Holo-[acyl-carrier-protein] synthase poses a mixed chemical problem: at this largely helical site, acidic and basic side chains crowd together beside a hydrophobic patch. A binder has to accommodate both kinds of charge while covering the nonpolar surface between them.

Target sequence: MIVGIGIDIVELERIRSLLERSRKFPERILTPREKAQFGELPPARQAEFLAGRFAAKEAYAKALGTGIGRHLSFQDIEIVSDEHGKPSIAARRDGETVHLSISHSRDYAVAQVVIERLGPMTPADACHG

Starting antibody Fv: VH: QVQLVQSGAEVKKPGASVKVSCKASGYTSTTYKTEWVRQAPRQGLEWMGEIHDIKGRTRLNQKFKDRVTMTRDTSTSTVYMELSSLRSEDTAVYYCARKEIKKRDFYWGQGTLVTVSS VL: DIVMTQTPLSLSVTPGQPASISCRSSQSDNYLDLLHVSYWYLHKPGQPPQLLIYEDDNRTSGVPDRFSGSGSGTDFTLKISRVEAEDVGVYYCMQGFDETSTFGGGTKVEIK

Folding the sequences together gives this model.
């Protein structure tokens, strides 16, 4: 059962501007593992990578219904890649399956997250819909 | 050694415009942004906006957005700030500051007094 | 609009004693805490403003190590471990966001 959907779009130039203004911006958005990947990229790819991760984390927070804030930070969300480069969210709540897609154009990054809850539903769960 | 030299003091009437220049002397090969900050008599500092030297992109204080224009001439290493529809409360010393993005070096102009009086 | 509240409004300090200046943004959303950057300036009479601290806690070249910046989110502090006579002036915090930057109201520091 789908229990949450979130989408986020971000302008790459916004990310580039933030990078120019603060060298701490990547540290505020990326986990240590993600920052290691970021640091190995050429500068042009760094903005794209960061924008994709930013959009993905925003989309996940929207799918949870909370947004980024007091109870969920960018550091609480980690995007990992499999051997084919497919991104996924590494840490998720029990009983939930999280689907992530990230796409880029010249000027934008967009991410969509769908959260499913698996397992048996009771009649009460089905009535709340 | 980089120096920022601003245009001289100006006296304007209400409703007029003023255009202050900020010229870098000395050699630089780095990318930078130029910010404009003003201080009215007996008042604090007020951020007016910034312009990226190469890209020409601006960030402007919403208070001034409709009245301020920032431009640059990369061939002369000069940045301009134009404030239109002047009021008496626009009387201030206007400063430019250059921030070199990669090296994080910071330079200031000497200030330009703009007086708006009827 | 973002309001920067700077405290105290003035300090009178015996030479050699510490001073502390606080700055708080009206934006208290944790999201904005991650995106904005703070700066500290000193403005002495007859001189252009001097940037002391950039990007929260980095000293500008030539600034003595008795100056330190700290804090995150909406709350930032400038500390002077031992105030000296040349430290007299008005101190301003500034915070930058995506679209704009805003100065605090200033703190006048004087020597007793």
């Amino acid at each position: 059962m789908i229990v949450g959907i979130g989408i986020d779009i971000v302008e790459l130039e916004r990310i580039r501007s933030l990078l120019e203004r603060s060298r701490k911006f990547p540290e505020r958005i990326l986990t240590p593992r993600e920052k290691a990947q970021f640091g190995e990229l050429p500068p042009a790819r760094q903005a794209e990578f960061l924008a994709g991760r930013f959009a993905a984390k925003e989309a996940y927070a929207k799918a949870l219904g909370t947004g980024i804030g007091r109870h969920l930070s960018f550091q609480d969300i980690e995007i990992v890649s499999d051997e084919h480069g497919k991104p996924s969210i590494a840490a998720r709540r029990d009983g939930e399956t999280v689907h992530l897609s990230i796409s880029h154009s010249r000027d934008y990054a967009v991410a969509q997250v769908v959260i499913e809850r698996l397992g048996p539903m009771t009649p009460a769960d089905a009535c709340h819909g | 050694q980089v120096q920022l030299v601003q245009s001289g003091a100006e006296v304007k009437k209400p409703g007029a415009s003023v255009k202050v220049s900020c010229k870098a002397s000395g050699y630089t090969s780095t990318t930078y942004k130029t910010e404009w900050v003003r201080q009215a008599p007996r008042q604090g500092l007020e951020w007016m906006g910034e312009i990226h030297d190469i890209k020409g992109r601006t960030r402007l204080n919403q208070k001034f957005k409709d009245r301020v224009t920032m431009t640059r001439d990369t061939s002369t290493s000069t940045v301009y700030m134009e404030l239109s529809s002047l009021r008496s409360e626009d009387t201030a010393v206007y400063y430019c500051a250059r921030k070199e993005i990669k090296k994080r070096d910071f330079y200031w102009g000497q200030g330009t007094l703009v007086t708006v009086s009827s | 609009d973002i309001v920067m509240t700077q405290t105290p409004l003035s300090l009178s300090v015996t030479p050699g004693q510490p001073a502390s200046i606080s700055c708080r943004s009206s934006q208290s959303d944790n999201y904005l805490d991650l995106l904005h950057v703070s700066y500290w300036y000193l403005h002495k009479p007859g001189q252009p403003p001097q940037l002391l601290i950039y990007e929260d806690d980095n000293r500008t070249s030539g600034v003595p190590d008795r100056f330190s910046g700290s804090g995150s989110g909406t709350d930032f502090t400038l500390k002077i471990s031992r105030v000296e006579a040349e430290d007299v002036g008005v101190y301003y915090c500034m915070q930058g966001f995506d679209e704009t930057s805003t100065f605090g109201g200033g703190t006048k520091v004087e020597i007793k």

HC and LC mark the binder's heavy and light chains, each numbered sequentially; other residues are the target's. All structures and outcomes are predictions, untested by experiment. Each candidate is built from and compared with the reference, the best design so far.

## Candidate 1

Changing HC Lys55 to Asn makes binding less likely, by the model. This CDR-H2 lysine forms salt bridges with Glu13 and Glu20, which a neutral amide cannot do. Lost charge is a plausible cause, though the variant cannot be placed reliably.

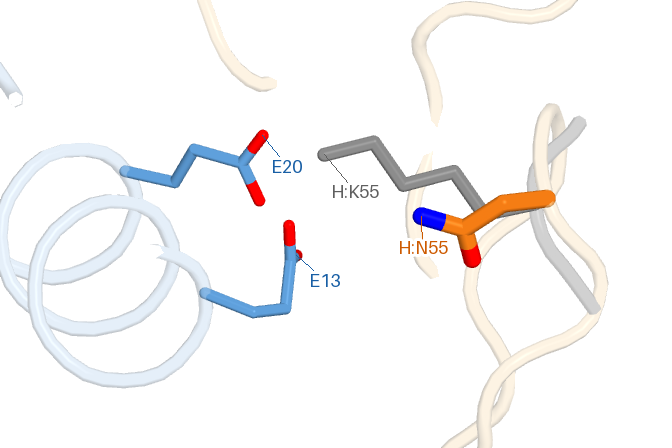
HC Lys55 (gray) to Asn (orange), overlaid on the reference pose, with target Glu13 and Glu20 in blue. These views use one predicted model apiece and draw its polar contacts as dashes; the text goes by what most predictions agree on, which may be fewer bonds.

## Candidate 2

With LC Leu34 to Val, the model finds binding more likely, and this becomes the reference. In CDR-L1, leucine only grazes Arg28 and Ile68. Valine packs against Arg28 and Phe74 and makes a backbone hydrogen bond to Arg28, although LC Tyr31 leaves Phe54. The shorter side chain probably seats the loop better.

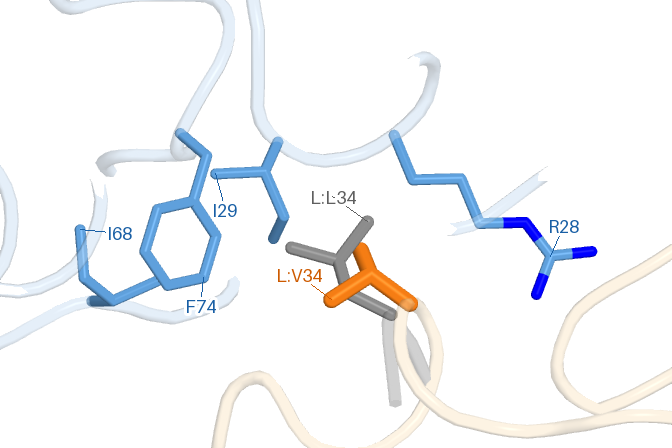
LC Leu34 to Val, with target Arg28, Ile29, Ile68 and Phe74.

## Candidate 3

HC Lys55 to Arg lowers the predicted likelihood of binding. The bridges to Glu13 and Glu20 survive, so charge alone seems insufficient. The bulkier group may shift the interface: Phe25 trades LC Leu35 for LC Val37, and LC Glu55 loses its bridge to Arg23.

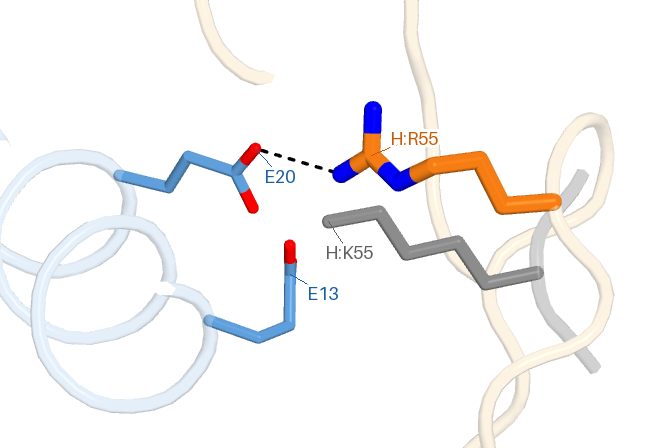
HC Lys55 to Arg, with target Glu13 and Glu20.

## Candidate 4

The candidate with LC Leu35 to Tyr is less likely to bind, by the model. Leucine lies against Leu18 and Phe25; tyrosine keeps Leu18, reaches Phe54 and hydrogen-bonds to Arg14. Its bulk may displace CDR-L1, since the backbone bond to Arg28 passes from LC Val34 to LC Asp33.

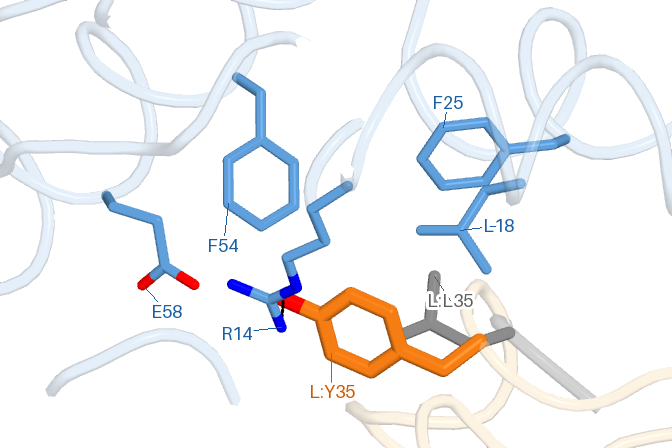
LC Leu35 to Tyr, with target Arg14, Leu18, Phe25 and Phe54.

## Candidate 5

Lengthening LC Asp57 to Glu makes predicted binding less likely. Either acid pairs with Lys24 from CDR-L2, so the local contact explains little. The cost may lie at Arg23, which loses its packing with HC Arg104 and its bridge to LC Glu55.

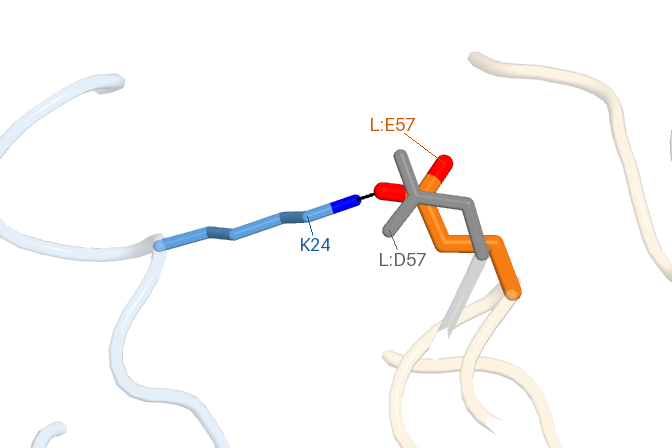
LC Asp57 to Glu, with target Lys24.

## Candidate 6

LC Val37 to Asp leaves the antibody less likely to bind, by the model. Valine rests on Ser22; aspartate adds a hydrogen bond there and a salt bridge to Arg28. However, LC Val34 loses its Arg28 backbone bond and Phe74 contact while LC Leu32 moves onto the target, suggesting a costly rearrangement of CDR-L1.

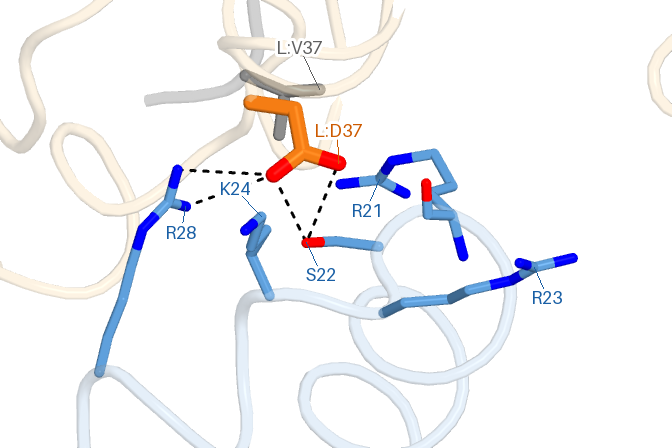
LC Val37 to Asp, with target Ser22, Arg28 and neighbours.

## Candidate 7

Together, HC Lys55 to Asn and LC Glu55 to Trp make binding far less likely in the model. In the reference, the lysine bridges Glu13 and Glu20, while the CDR-L2 glutamate pairs with Arg23 and contacts Ser22 and Lys24. The variant has no dependable placement, and tryptophan's own share is uncertain.

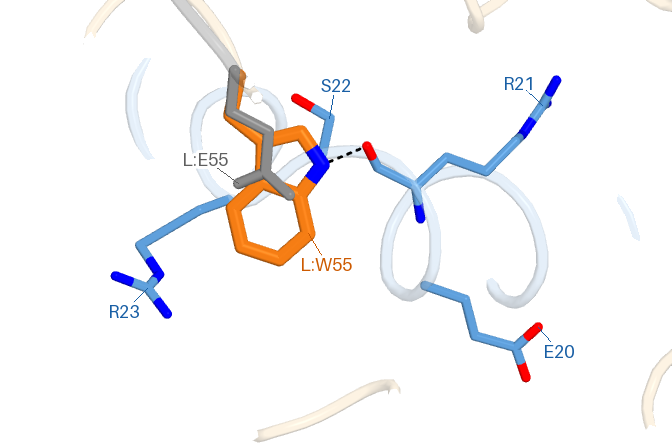
LC Glu55 to Trp, with target Glu20 through Arg23.

## Candidate 8

After LC Tyr31 to Ser, predicted binding is about as likely as before, and the reference stays. Tyrosine hydrogen-bonds to Glu58 and touches Ile68 and Phe74; serine keeps only Ile68. The ring appears dispensable here despite its contacts.

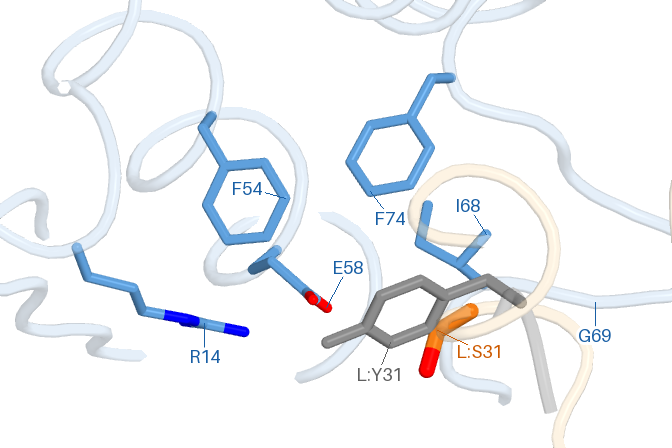
LC Tyr31 to Ser, with target Glu58, Ile68 and Phe74.

## Candidate 9

Combining LC Val34 to Ile with LC Asp57 to Tyr gives a candidate far less likely to bind, by the model. One edit adds bulk by Arg28 and Phe74, and the other removes the charge facing Lys24. No trustworthy structure emerges, and neither edit can be singled out.

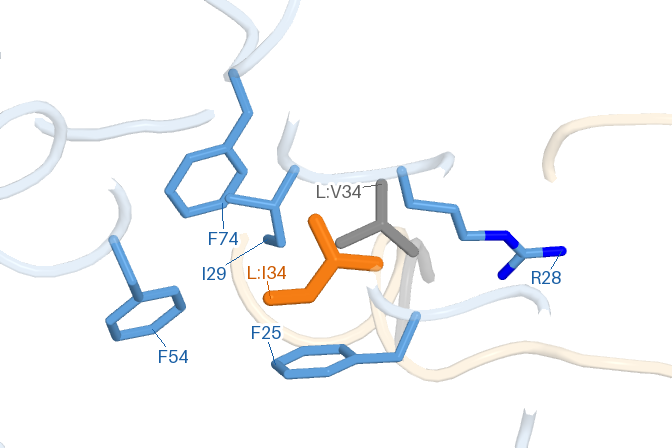
LC Val34 to Ile, with target Phe25, Arg28, Ile29 and Phe74.

## Candidate 10

For HC Arg104 to Lys, the model rates binding less likely. This CDR-H3 arginine hydrogen-bonds to the Glu20 backbone and lies against Arg23 despite their like charges. Lysine makes no lasting contact, suggesting that the guanidinium's reach and shape matter.

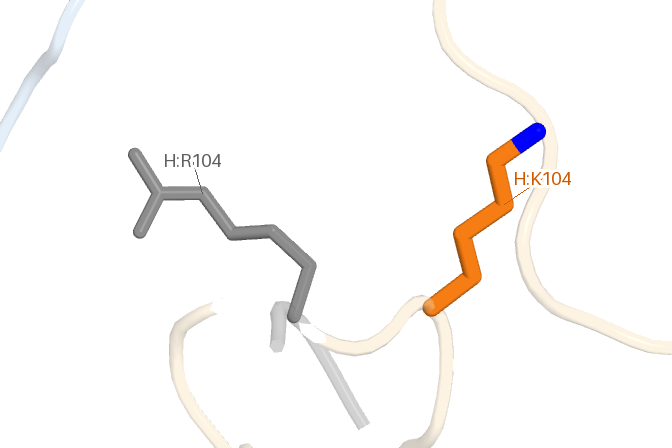
HC Arg104 to Lys, with the reference overlaid on the new pose and no target residue near enough to draw.

## Candidate 11

LC Val37 to Asn makes binding far less likely, by the model. A polar amide replaces the nonpolar contact with Ser22, and the complex becomes too uncertain to interpret. Taken with the aspartate result, this suggests a preference for a hydrophobic side chain.

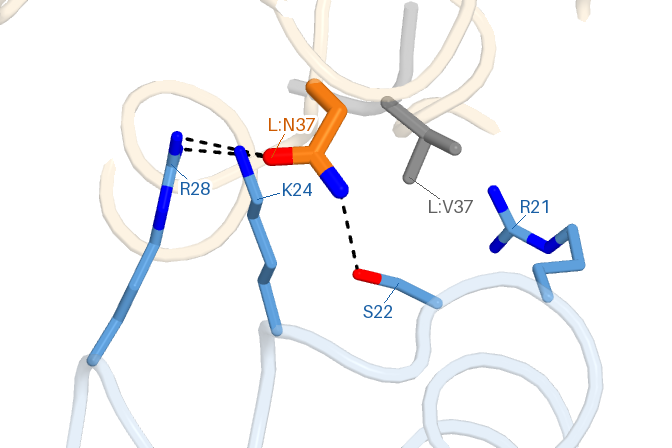
LC Val37 to Asn, with target Arg21, Ser22, Lys24 and Arg28.

## Candidate 12

With HC Lys102 to Glu and LC His36 to Ser, modelled binding is more likely, and both edits enter the reference. The lysine has no stable partner, whereas glutamate brushes Arg23 and may suit that basic neighbourhood. Serine keeps histidine's backbone bond to Arg28, and LC Asp29 and LC Asn30 now reach Gly69. The credit cannot be divided between the edits.

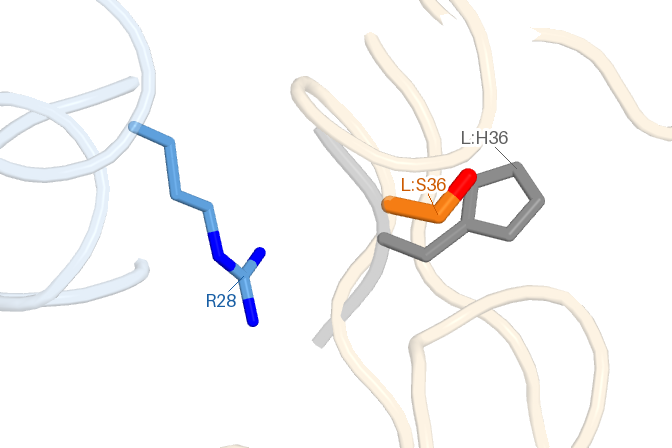
LC His36 to Ser, with target Arg28.

## Candidate 13

LC Asp29 to Ser raises the predicted likelihood of binding and is carried forward. Aspartate touches Gly69, while serine has no persistent contact, so the benefit is probably indirect. LC Asn30 now hydrogen-bonds to the backbone of Ile68 instead of Gly69 and Arg70, and LC Tyr31 settles against Glu58.

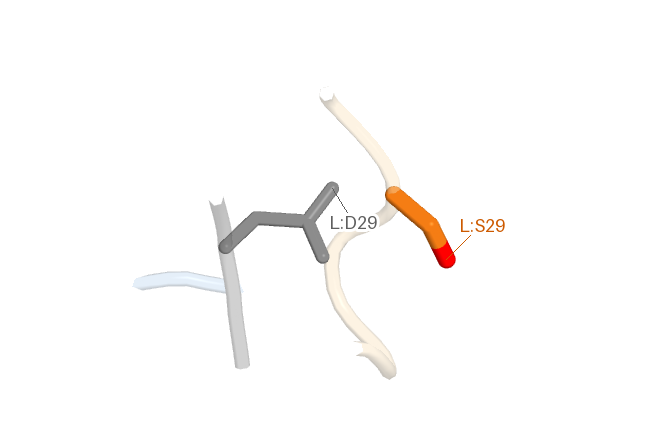
LC Asp29 to Ser, with the earlier binder overlaid on the new pose and no target residue in drawing range.

## Candidate 14

Changing LC Asn30 to Leu makes binding less likely, by the model. Leucine still touches Gly69, but its side chain cannot hydrogen-bond to the Ile68 backbone, a plausible cause. HC Lys33 also loses its packing against Glu20.

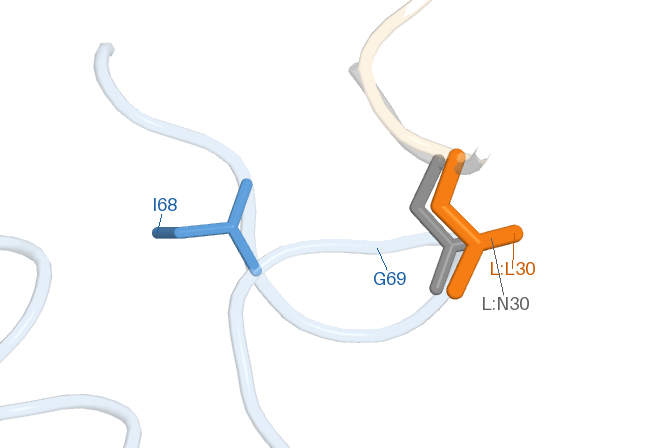
LC Asn30 to Leu, with target Ile68 and Gly69.

## Candidate 15

Returning LC Val34 to Leu makes predicted binding far less likely. The Arg28 backbone bond and Phe74 contact persist, but Ile29 is lost, and Ile68 loses its bond to LC Asn30 and packing with LC Tyr31. Again, leucine seems to seat the loop poorly.

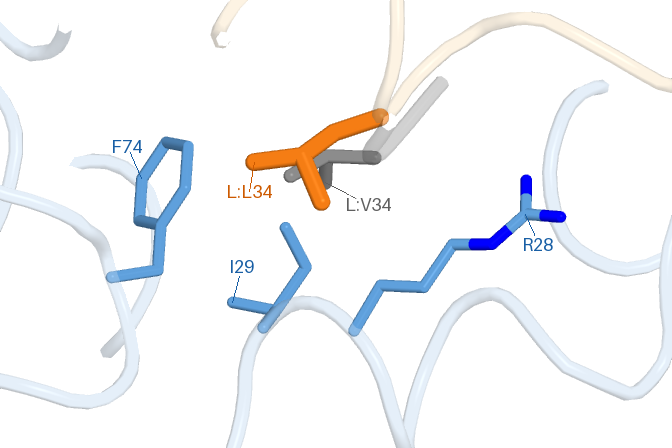
LC Val34 to Leu, with target Arg28, Ile29 and Phe74.

## Candidate 16

LC Tyr31 to Ser plus LC Asp98 to Arg is far less likely to bind, by the model, and yields no credible placement. Tyrosine contacts Glu58, Ile68 and Phe74, while the CDR-L3 aspartate skims Arg21. Arginine might be repelled there, but the serine was tolerated only in an earlier reference, so either edit could contribute.

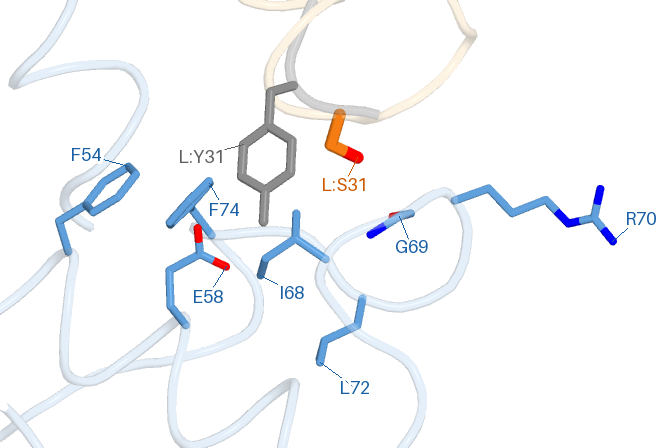
LC Tyr31 to Ser, overlaid on the reference pose, with target Glu58, Ile68 and Phe74.

## Candidate 17

In the current reference, HC Lys55 to Asn makes modelled binding far less likely. A hydrogen bond to Glu13 replaces the salt bridges to Glu13 and Glu20, consistent with these acids favoring lysine's charge and reach.

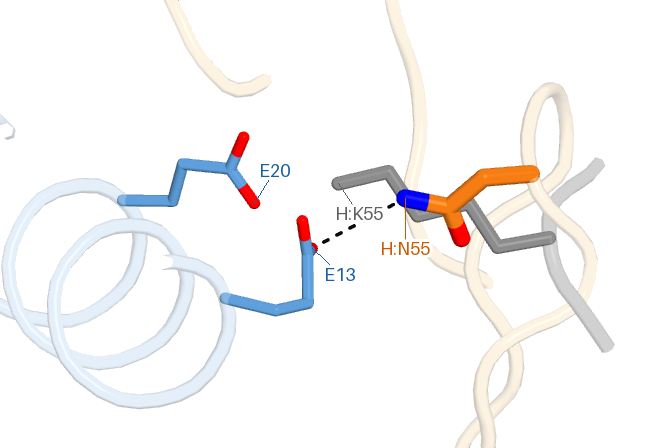
HC Lys55 to Asn, with target Glu13 and Glu20.

## What the target wants

Candidate 13 is the best overall and, by the model, far more likely to bind than the start. It carries HC Lys102 to Glu, LC Asp29 to Ser, LC Leu34 to Val and LC His36 to Ser.

Its sequence: VH: QVQLVQSGAEVKKPGASVKVSCKASGYTSTTYKTEWVRQAPRQGLEWMGEIHDIKGRTRLNQKFKDRVTMTRDTSTSTVYMELSSLRSEDTAVYYCARKEIEKRDFYWGQGTLVTVSS VL: DIVMTQTPLSLSVTPGQPASISCRSSQSSNYLDVLSVSYWYLHKPGQPPQLLIYEDDNRTSGVPDRFSGSGSGTDFTLKISRVEAEDVGVYYCMQGFDETSTFGGGTKVEIK

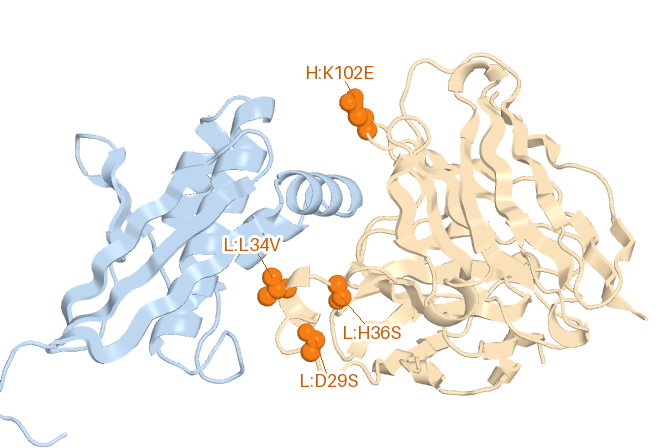
The final complex, with the target pale blue, the binder pale orange and side chains changed from the start as orange spheres.

The predictions favor matched charges on side chains of particular shapes. HC Lys33, Lys55 and Arg57 face the target's Glu13 and Glu20, with lysine preferred over arginine or asparagine at HC 55. Arginine is preferred at HC 104, where it reaches the Glu20 backbone. LC Asp56 and LC Asp57 pair with Arg28 and Lys24 respectively, and the shorter acid does better at LC 57.

CDR-L1 covers the hydrophobic patch, where the predictions favor aliphatic side chains: LC Val34 against Ile29 and Phe74, LC Leu35 against Leu18 and Phe54, and LC Val37 against Ser22 and Phe25. They also favor a hydrogen-bonding asparagine at LC 30, serine at LC 29, and HC Glu102 together with LC Ser36. They argue against extra bulk at LC 34 or 35 and polar groups at LC 37, even when these offer a new hydrogen bond or salt bridge.